Researcher: The target is a DUF5667 domain-containing protein from an Acidobacteriota bacterium.

Target sequence: MTIITPLCLFGQDKNQPSAAEEAVKASLTDQEWALVDKEGNPVKRVRKLLDIAAYRLGQAQMFTAREQYSEASSLLESYTTIISYTMDLIDRLPENERKRQRSAYKEFDVQVRKQLQTLQELKRNLPVDNQAIENALFTAQRLRIIALNRFSGAEIIKVPEEKP

Starting minibinder: NSSSSSAFARALRQLLRLARALAEDADDDDDDDDNVTADDYLELFLIFLAALIKQAKKAGASSEDIQFFIREAISALKEFKKKLKKKQ

Predicted complex (target, then binder):
């Protein structure tokens, strides 16, 4: 008796690009993706992704200072996509890479926590109710707290509840 | 107040365990070069300390228990900072 499942969760999906991977490829240049894809060490791959995310924030600051809010918003959407993919990448590391997975969660919390100050500044300088900055700040806060808790092995800080 | 003493003892052991794990992580000479600096490790320690104090207070730890916890945490911090200086 076979039960139909949407997208098989067994090994056959390991070789297909996920929706998250397709989204991040659309957010990266071909050169950036090639650097990420070539990196076999998961901690270094996480670092490259977080460096690209930091670059997007720097560009968003520049466009915000020029009052080019649509461009800043697009960069913040890219930032959110990149950090979300990065967290998904860490979550999917196989069990034989548990030490590297723990180290990657640490790197994620440390680096994203440093970016929160920039995100707060952008929120102050963008028009009120800008969805891209609200989503970026919430996602960064939530994901880095999840990463911190997973690194520590306990719920050190309560994870903010997602708003629908 | 034995249930609050038990929660306090667990929080202290967890802090010392986390401090040791952070020191070992910082001293790891694995090929995985990370961007986590000595100041970053210190900030992580302080985040853990603040969270564990909050948990101990919620569990009903007395002011005397919290003061003892802080003294033990300062001692652990001094040892942790010595290990961070060796890492440079």
């Amino acid at each position: 008796m076979t039960i139909i499942t949407p997208l098989c969760l067994f090994g056959q999906d390991k070789n297909q690009p996920s929706a998250a991977e397709e989204a991040v490829k659309a957010s990266l240049t071909d050169q950036e993706w090639a650097l990420v894809d070539k990196e076999g060490n998961p901690v270094k791959r996480v670092r490259k992704l977080l460096d690209i995310a930091a670059y997007r924030l720097g560009q968003a600051q520049m466009f915000t200072a020029r009052e080019q809010y649509s461009e800043a918003s697009s960069l913040l959407e890219s930032y959110t996509t990149i950090i979300s993919y990065t967290m998904d990448l860490i979550d999917r590391l196989p069990e034989n890479e548990r030490k590297r997975q723990r180290s990657a969660y640490k790197e994620f919390d440390v680096q994203v926590r440093k970016q929160l100050q920039t995100l707060q500044e952008l929120k102050r300088n963008l028009p009120v109710d800008n969805q891209a900055i609200e989503n970026a700040l919430f996602t960064a806060q939530r994901l880095r707290i999840i990463a911190l808790n997973r690194f520590s092995g306990a719920e050190i800080i309560k994870v903010p509840e997602e708003k629908p | 107040n034995s249930s609050s003493s038990s929660a306090f003892a667990r929080a202290l052991r967890q802090l010392l365990r986390l401090a040791r794990a952070l020191a070992e992580d910082a001293d790891d000479d694995d090929d995985d070069d990370d961007n986590v600096t000595a100041d970053d490790y210190l900030e992580l320690f302080l985040i853990f300390l603040a969270a564990l104090i909050k948990q101990a207070k919620k569990a009903g730890a007395s002011s005397e228990d919290i003061q003892f916890f802080i003294r033990e945490a300062i001692s652990a911090l001094k040892e942790f900072k010595k290990k961070l200086k060796k890492k440079q």

Modeller: All structures and binding changes described here are computed predictions, not measurements.

Researcher: What does Q55N, in the binder's second helix, do?

Modeller: Predicted affinity stays about level. Q55 only grazes the target's E155 and I156, while the shorter asparagine hydrogen-bonds to the I156 backbone. Binder E43 and L52 gain packing, but L18 loses its contact with target S152, so the changes may cancel. The starting design remains the running best.

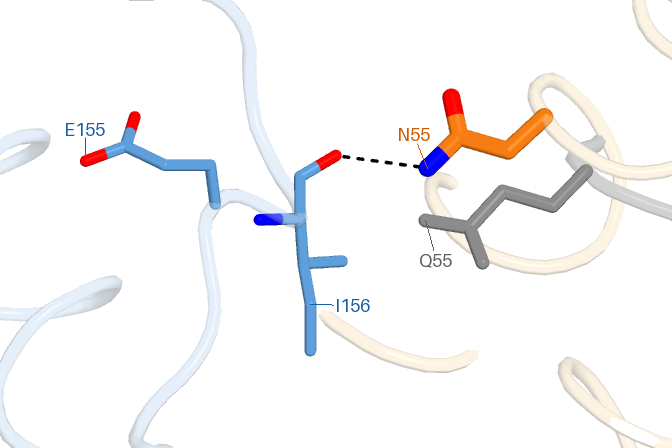
Q55N beside target E155 and I156, with the old side chain gray, the new one orange and target residues blue. In every panel, a dashed line is a polar contact in that particular model; a bond that most other predictions lack is treated as absent in the text.

Researcher: And A19L, in the first helix?

Modeller: It ranks better and becomes the running best. Neither alanine nor leucine keeps steady contact with the target here. In the binder's loop, N35 gains a hydrogen bond to target E107, but the contacts do not explain how the replacement helps.

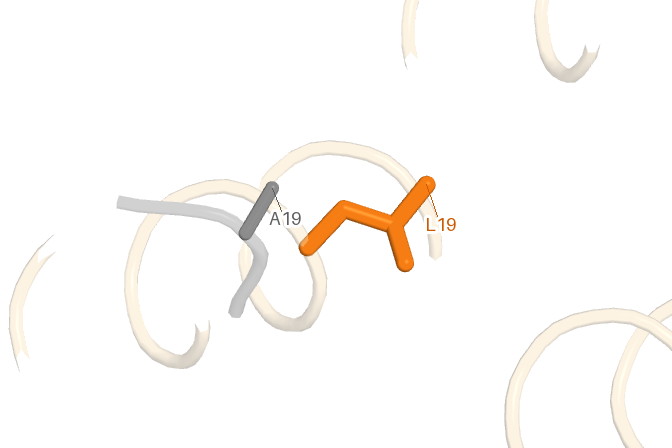
A19L, with no target residue near enough to draw.

Researcher: What about D25V in the first helix, with D40E and L44F in the second?

Modeller: Predicted affinity falls sharply, and the variant is dropped. In the running best, D25 forms salt bridges with target R102 and K106, D40 pairs with target K114, and L44 rests on target V110. The variant cannot be placed reliably on the target, so there are no new contacts to show which replacement is responsible.

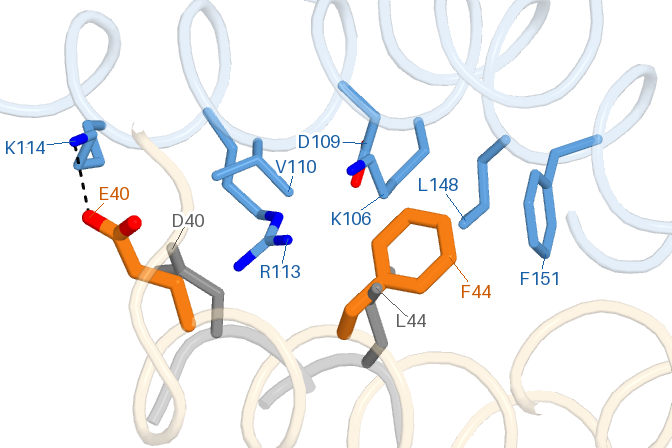
L44F and D40E, with target residues including V110, K114 and L148.

Researcher: How do A21I in the first helix and D28A in the loop fare?

Modeller: Predicted affinity rises, and both join the running best. A21 hardly reaches target R102, whereas the larger isoleucine lies against R102, F151 and S152. Binder R17 also gains a hydrogen bond to the target's S152 backbone. D28A gives up a salt bridge with target K99. The added packing plausibly outweighs that loss, though neither replacement appears alone.

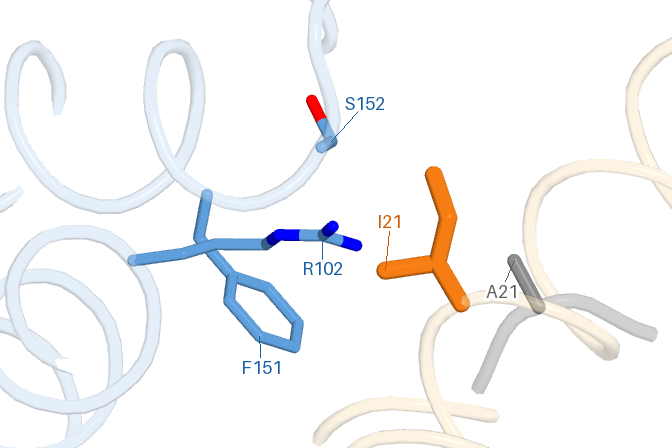
A21I with target R102, F151 and S152.

Researcher: Suppose R17E in the first helix comes with Y41D and F48L in the second.

Modeller: That ranks far worse and is set aside. R17E loses the backbone hydrogen bond to target S152. Y41D trades the tyrosine's packing and hydrogen bond with target K106 for a salt bridge. F48 spans target L148, F151, S152 and I156, while leucine keeps only L148 and I156. Losing the broad aromatic surfaces may matter, but the effects are entangled.

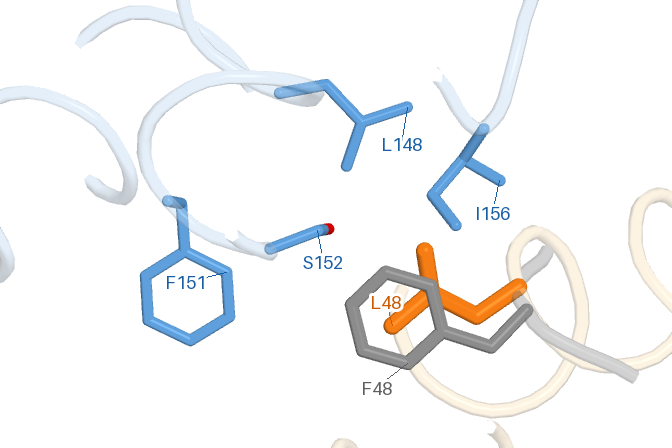
F48L with target L148, F151, S152 and I156.

Researcher: What if L44F and F48L swap those second-helix side chains?

Modeller: The fall in predicted affinity is large, so the running best stands. F44 extends beyond target V110 to K106, D109, L148 and F151, while L48 again lacks the contacts with target F151 and S152. One reading is that a ring at position 44 cannot substitute for the ring a turn further along, however much surface it touches.

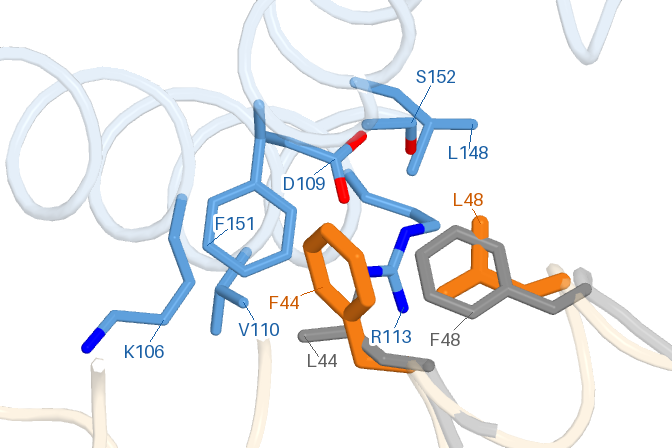
L44F and F48L, with target residues including V110, L148, F151 and S152.

Researcher: And D32E in the loop, with F48I and A51V in the second helix?

Modeller: This variant ranks worse and is not kept. Glutamate preserves the charge of D32 but loses its hydrogen bond to target N41 and its contact with target V43. Isoleucine at 48, like leucine, misses target F151 and S152. Valine at 51 reaches target I157 as well as I156, which apparently does not compensate.

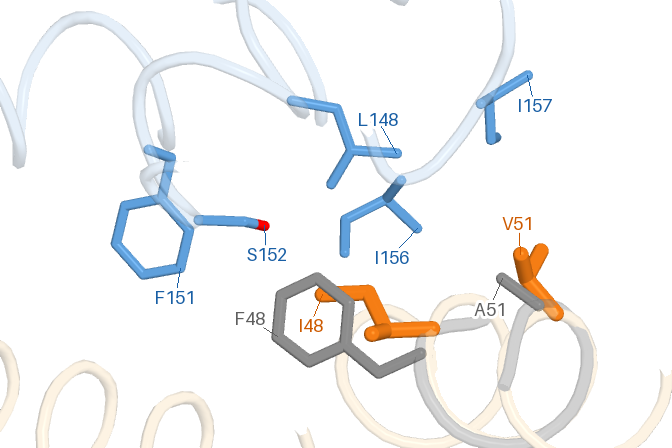
F48I and A51V with target L148, F151, S152, I156 and I157.

Researcher: How does D32E do alongside L44F and F48L?

Modeller: Predicted affinity falls, leaving the running best unchanged. E32 has no stable partner, F44 again spreads across the target from K106 to F151, and L48 touches only target L148. The fall is smaller than with L44F and F48L alone. Binder D25 and Q55 gain hydrogen bonds, but the contacts do not clearly account for the difference.

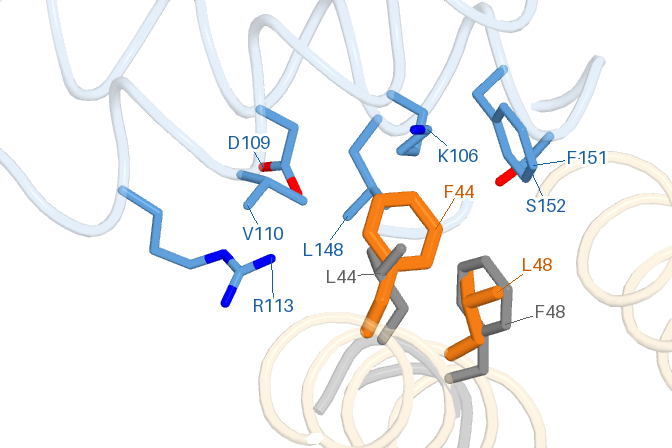
L44F and F48L, with target residues including K106, V110, L148 and F151.

Researcher: What comes of V36I in the loop, together with L44F and Q55N?

Modeller: It ranks better, and all three enter the running best. I36 keeps only target K106, where valine also met E107 and V110. F44 covers target K106 and L148 in addition to V110, and N55 hydrogen-bonds to the target's I156 backbone. Binder D25 gains a salt bridge with target R102. With F48 retained, the two rings may cover adjoining parts of a hydrophobic surface, though no single replacement can take the credit.

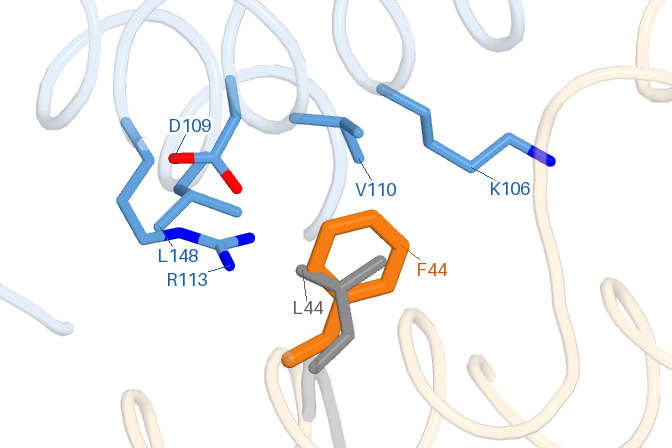
L44F with target K106, D109, V110, R113 and L148.

Researcher: What about R20E in the first helix, plus A51G and L52M in the second?

Modeller: The variant ranks far worse and is discarded. Beforehand, R20 has no lasting target contact, A51 sits against target I156 and I157, and L52 also meets I156. Afterwards there is no dependable bound arrangement to inspect. Glycine removes a packing methyl group and tends to destabilize helices, which is one possible cause.

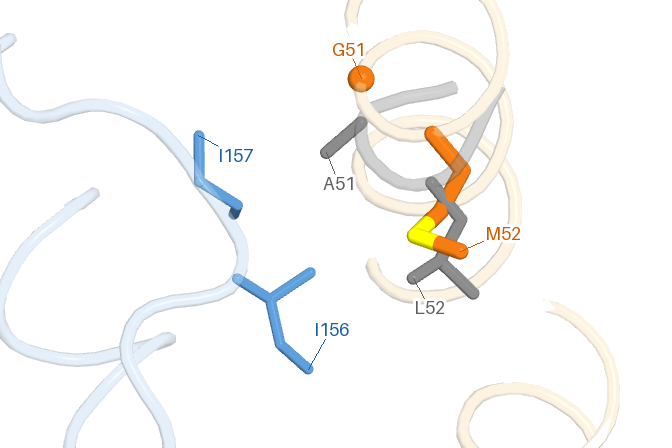
L52M and A51G near target I156 and I157, with the variant laid onto the earlier design's pose.

Researcher: And L22M in the first helix, paired with F48L?

Modeller: Predicted affinity falls, and neither is carried forward. L22 leans on target F151, but the more flexible methionine makes no steady contact here. L48 keeps target L148 and I156 and picks up F151, while losing S152 and I157. Both replacements stay hydrophobic, which suggests that shape matters on this surface too.

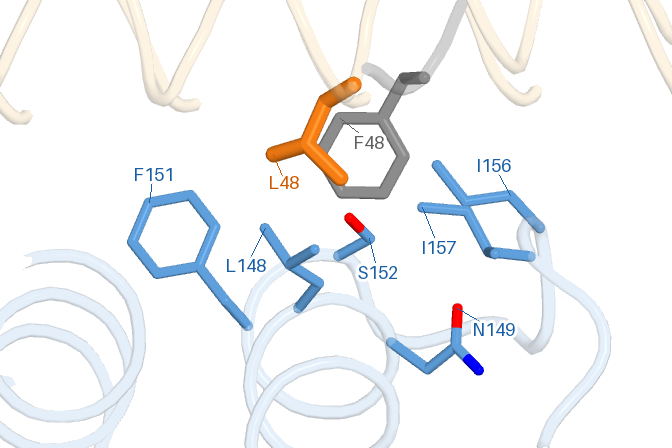
F48L, with target residues including L148, F151, S152, I156 and I157.

Researcher: What happens with D25A and the loop replacements D32N and D34S?

Modeller: Predicted affinity falls steeply, so the aspartates stay. A25 loses the salt bridges to target R102 and K106, N32 loses the one to target R100, and S34 holds target R47 by a hydrogen bond in place of a salt bridge. Much of the packing and hydrogen bonding survives, pointing to lost negative charge against this basic surface as the likely cost.

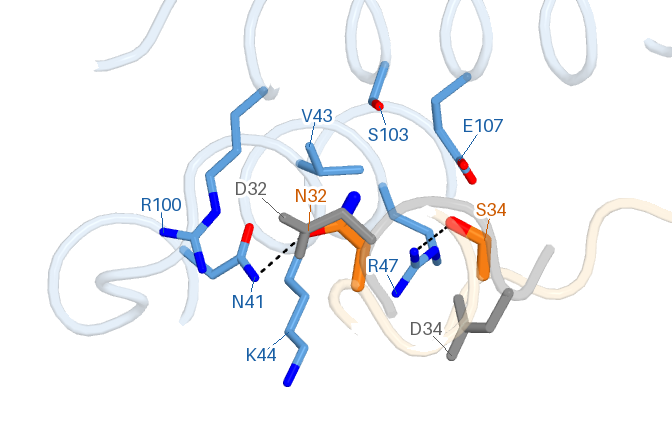
D32N and D34S, with target residues including N41, V43, R47 and R100.

Researcher: How does D40E fare with F48L?

Modeller: The pair ranks worse and is not adopted. The longer E40 still touches target V110 and adds a salt bridge to K114. L48 again exchanges target S152 and I157 for F151, and binder I47 loses its contact with target L148. F48L is the suspect because it recurs in lower-ranking variants, although always with other replacements.

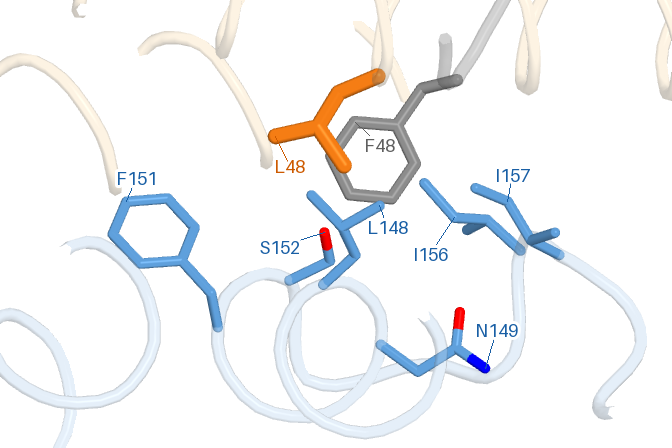
F48L among target L148, N149, F151, S152, I156 and I157.

Researcher: And D25V with D32E?

Modeller: That ranks far worse, and the running best holds. Valine lies against target R102, S103, K106 and F151 but cannot form the aspartate's salt bridges. E32 keeps its links to target N41 and R100 while losing V43 and R47. Binder D33 also lets go of target S103 and K106, so the damage may extend into the loop.

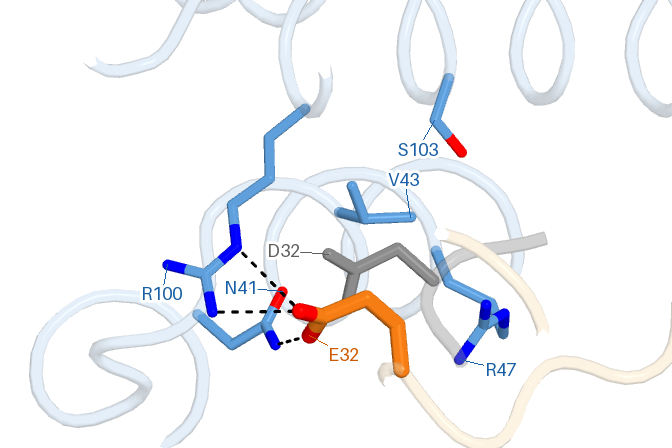
D32E with target N41, V43, R47, R100 and S103.

Researcher: What about L22M with A28L and D30A in the loop?

Modeller: Predicted affinity falls a long way, and none is kept. This time M22 retains target F151. L28 gains packing against target K99, but D30A removes both packing and a salt bridge with that lysine. Binder D25 also loses its bridge to target R102. A hydrophobic contact may be a poor exchange for charge pairing here.

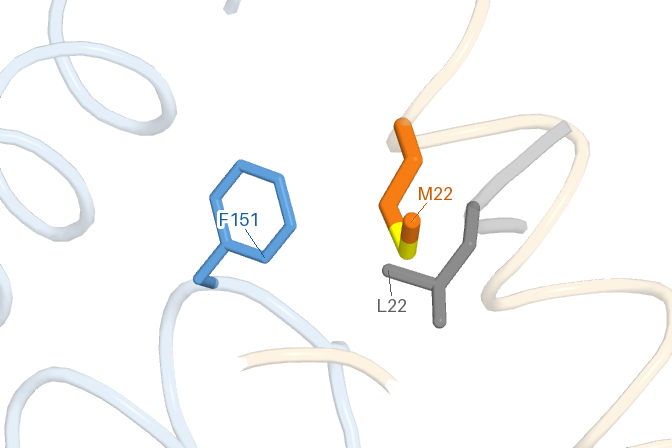
L22M beside target F151.

Researcher: What does D25V do by itself?

Modeller: It ranks far worse and is rejected. Valine keeps packing against target K106 and F151 and adds S103, but the salt bridges to R102 and K106 vanish. Binder D29 takes over the contacts of D33 with target S103 and K106, without rescuing predicted affinity. Here one replacement suffices for a large loss, most likely because this site needs a carboxylate.

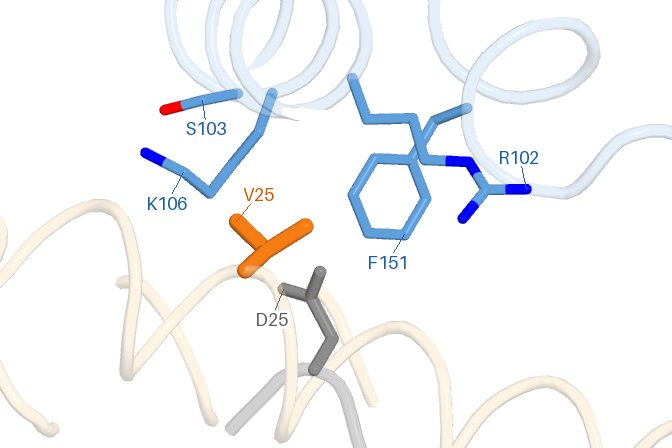
D25V with target R102, S103, K106 and F151.

Researcher: Which design is best overall?

Modeller: The one carrying A19L, A21I, D28A, V36I, L44F and Q55N. It ranks far better than the start, and its interface is predicted with confidence.

Final sequence: NSSSSSAFARALRQLLRLLRILAEDADADDDDDDNITADDYLEFFLIFLAALIKNAKKAGASSEDIQFFIREAISALKEFKKKLKKKQ

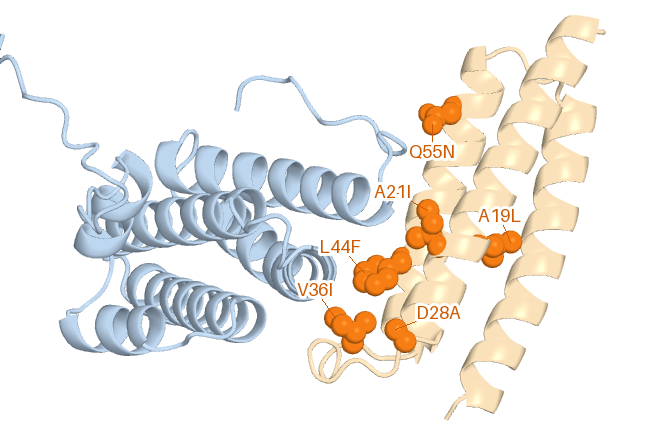
The whole final complex, with the target pale blue, the binder pale orange and side chains that differ from the start as orange spheres.

Researcher: What does this target want from a binder?

Modeller: The predictions favor acidic side chains facing the target's R47, K99, R100, R102 and K106. The clearest case is binder D25, supported by the loop aspartates D30, D32, D33 and D34. Not every acid is needed, since D28 can go when A21I comes with it.

They also favor hydrophobic cover over target V110, L148, F151, I156 and I157. The binder supplies it through aromatic F44 and F48 together, aliphatic L22, I47 and L52, and small A51. Around these, binder Y41 lies against target K106 and hydrogen-bonds to it, while R17 and N55 bond to the target backbone at S152 and I156. L19 and I21 arrive with predicted gains, though neither holds a steady contact in the final model.

The predictions argue against neutralizing D25 or stripping the loop's other salt bridges, and against replacing F48 with leucine or isoleucine. D32E, L22M, Y41D and A51G also appear only in variants that rank worse. Apart from D25V, these warnings rest on combined replacements, so the firmest advice is to keep aspartate at binder position 25, facing target R102 and K106.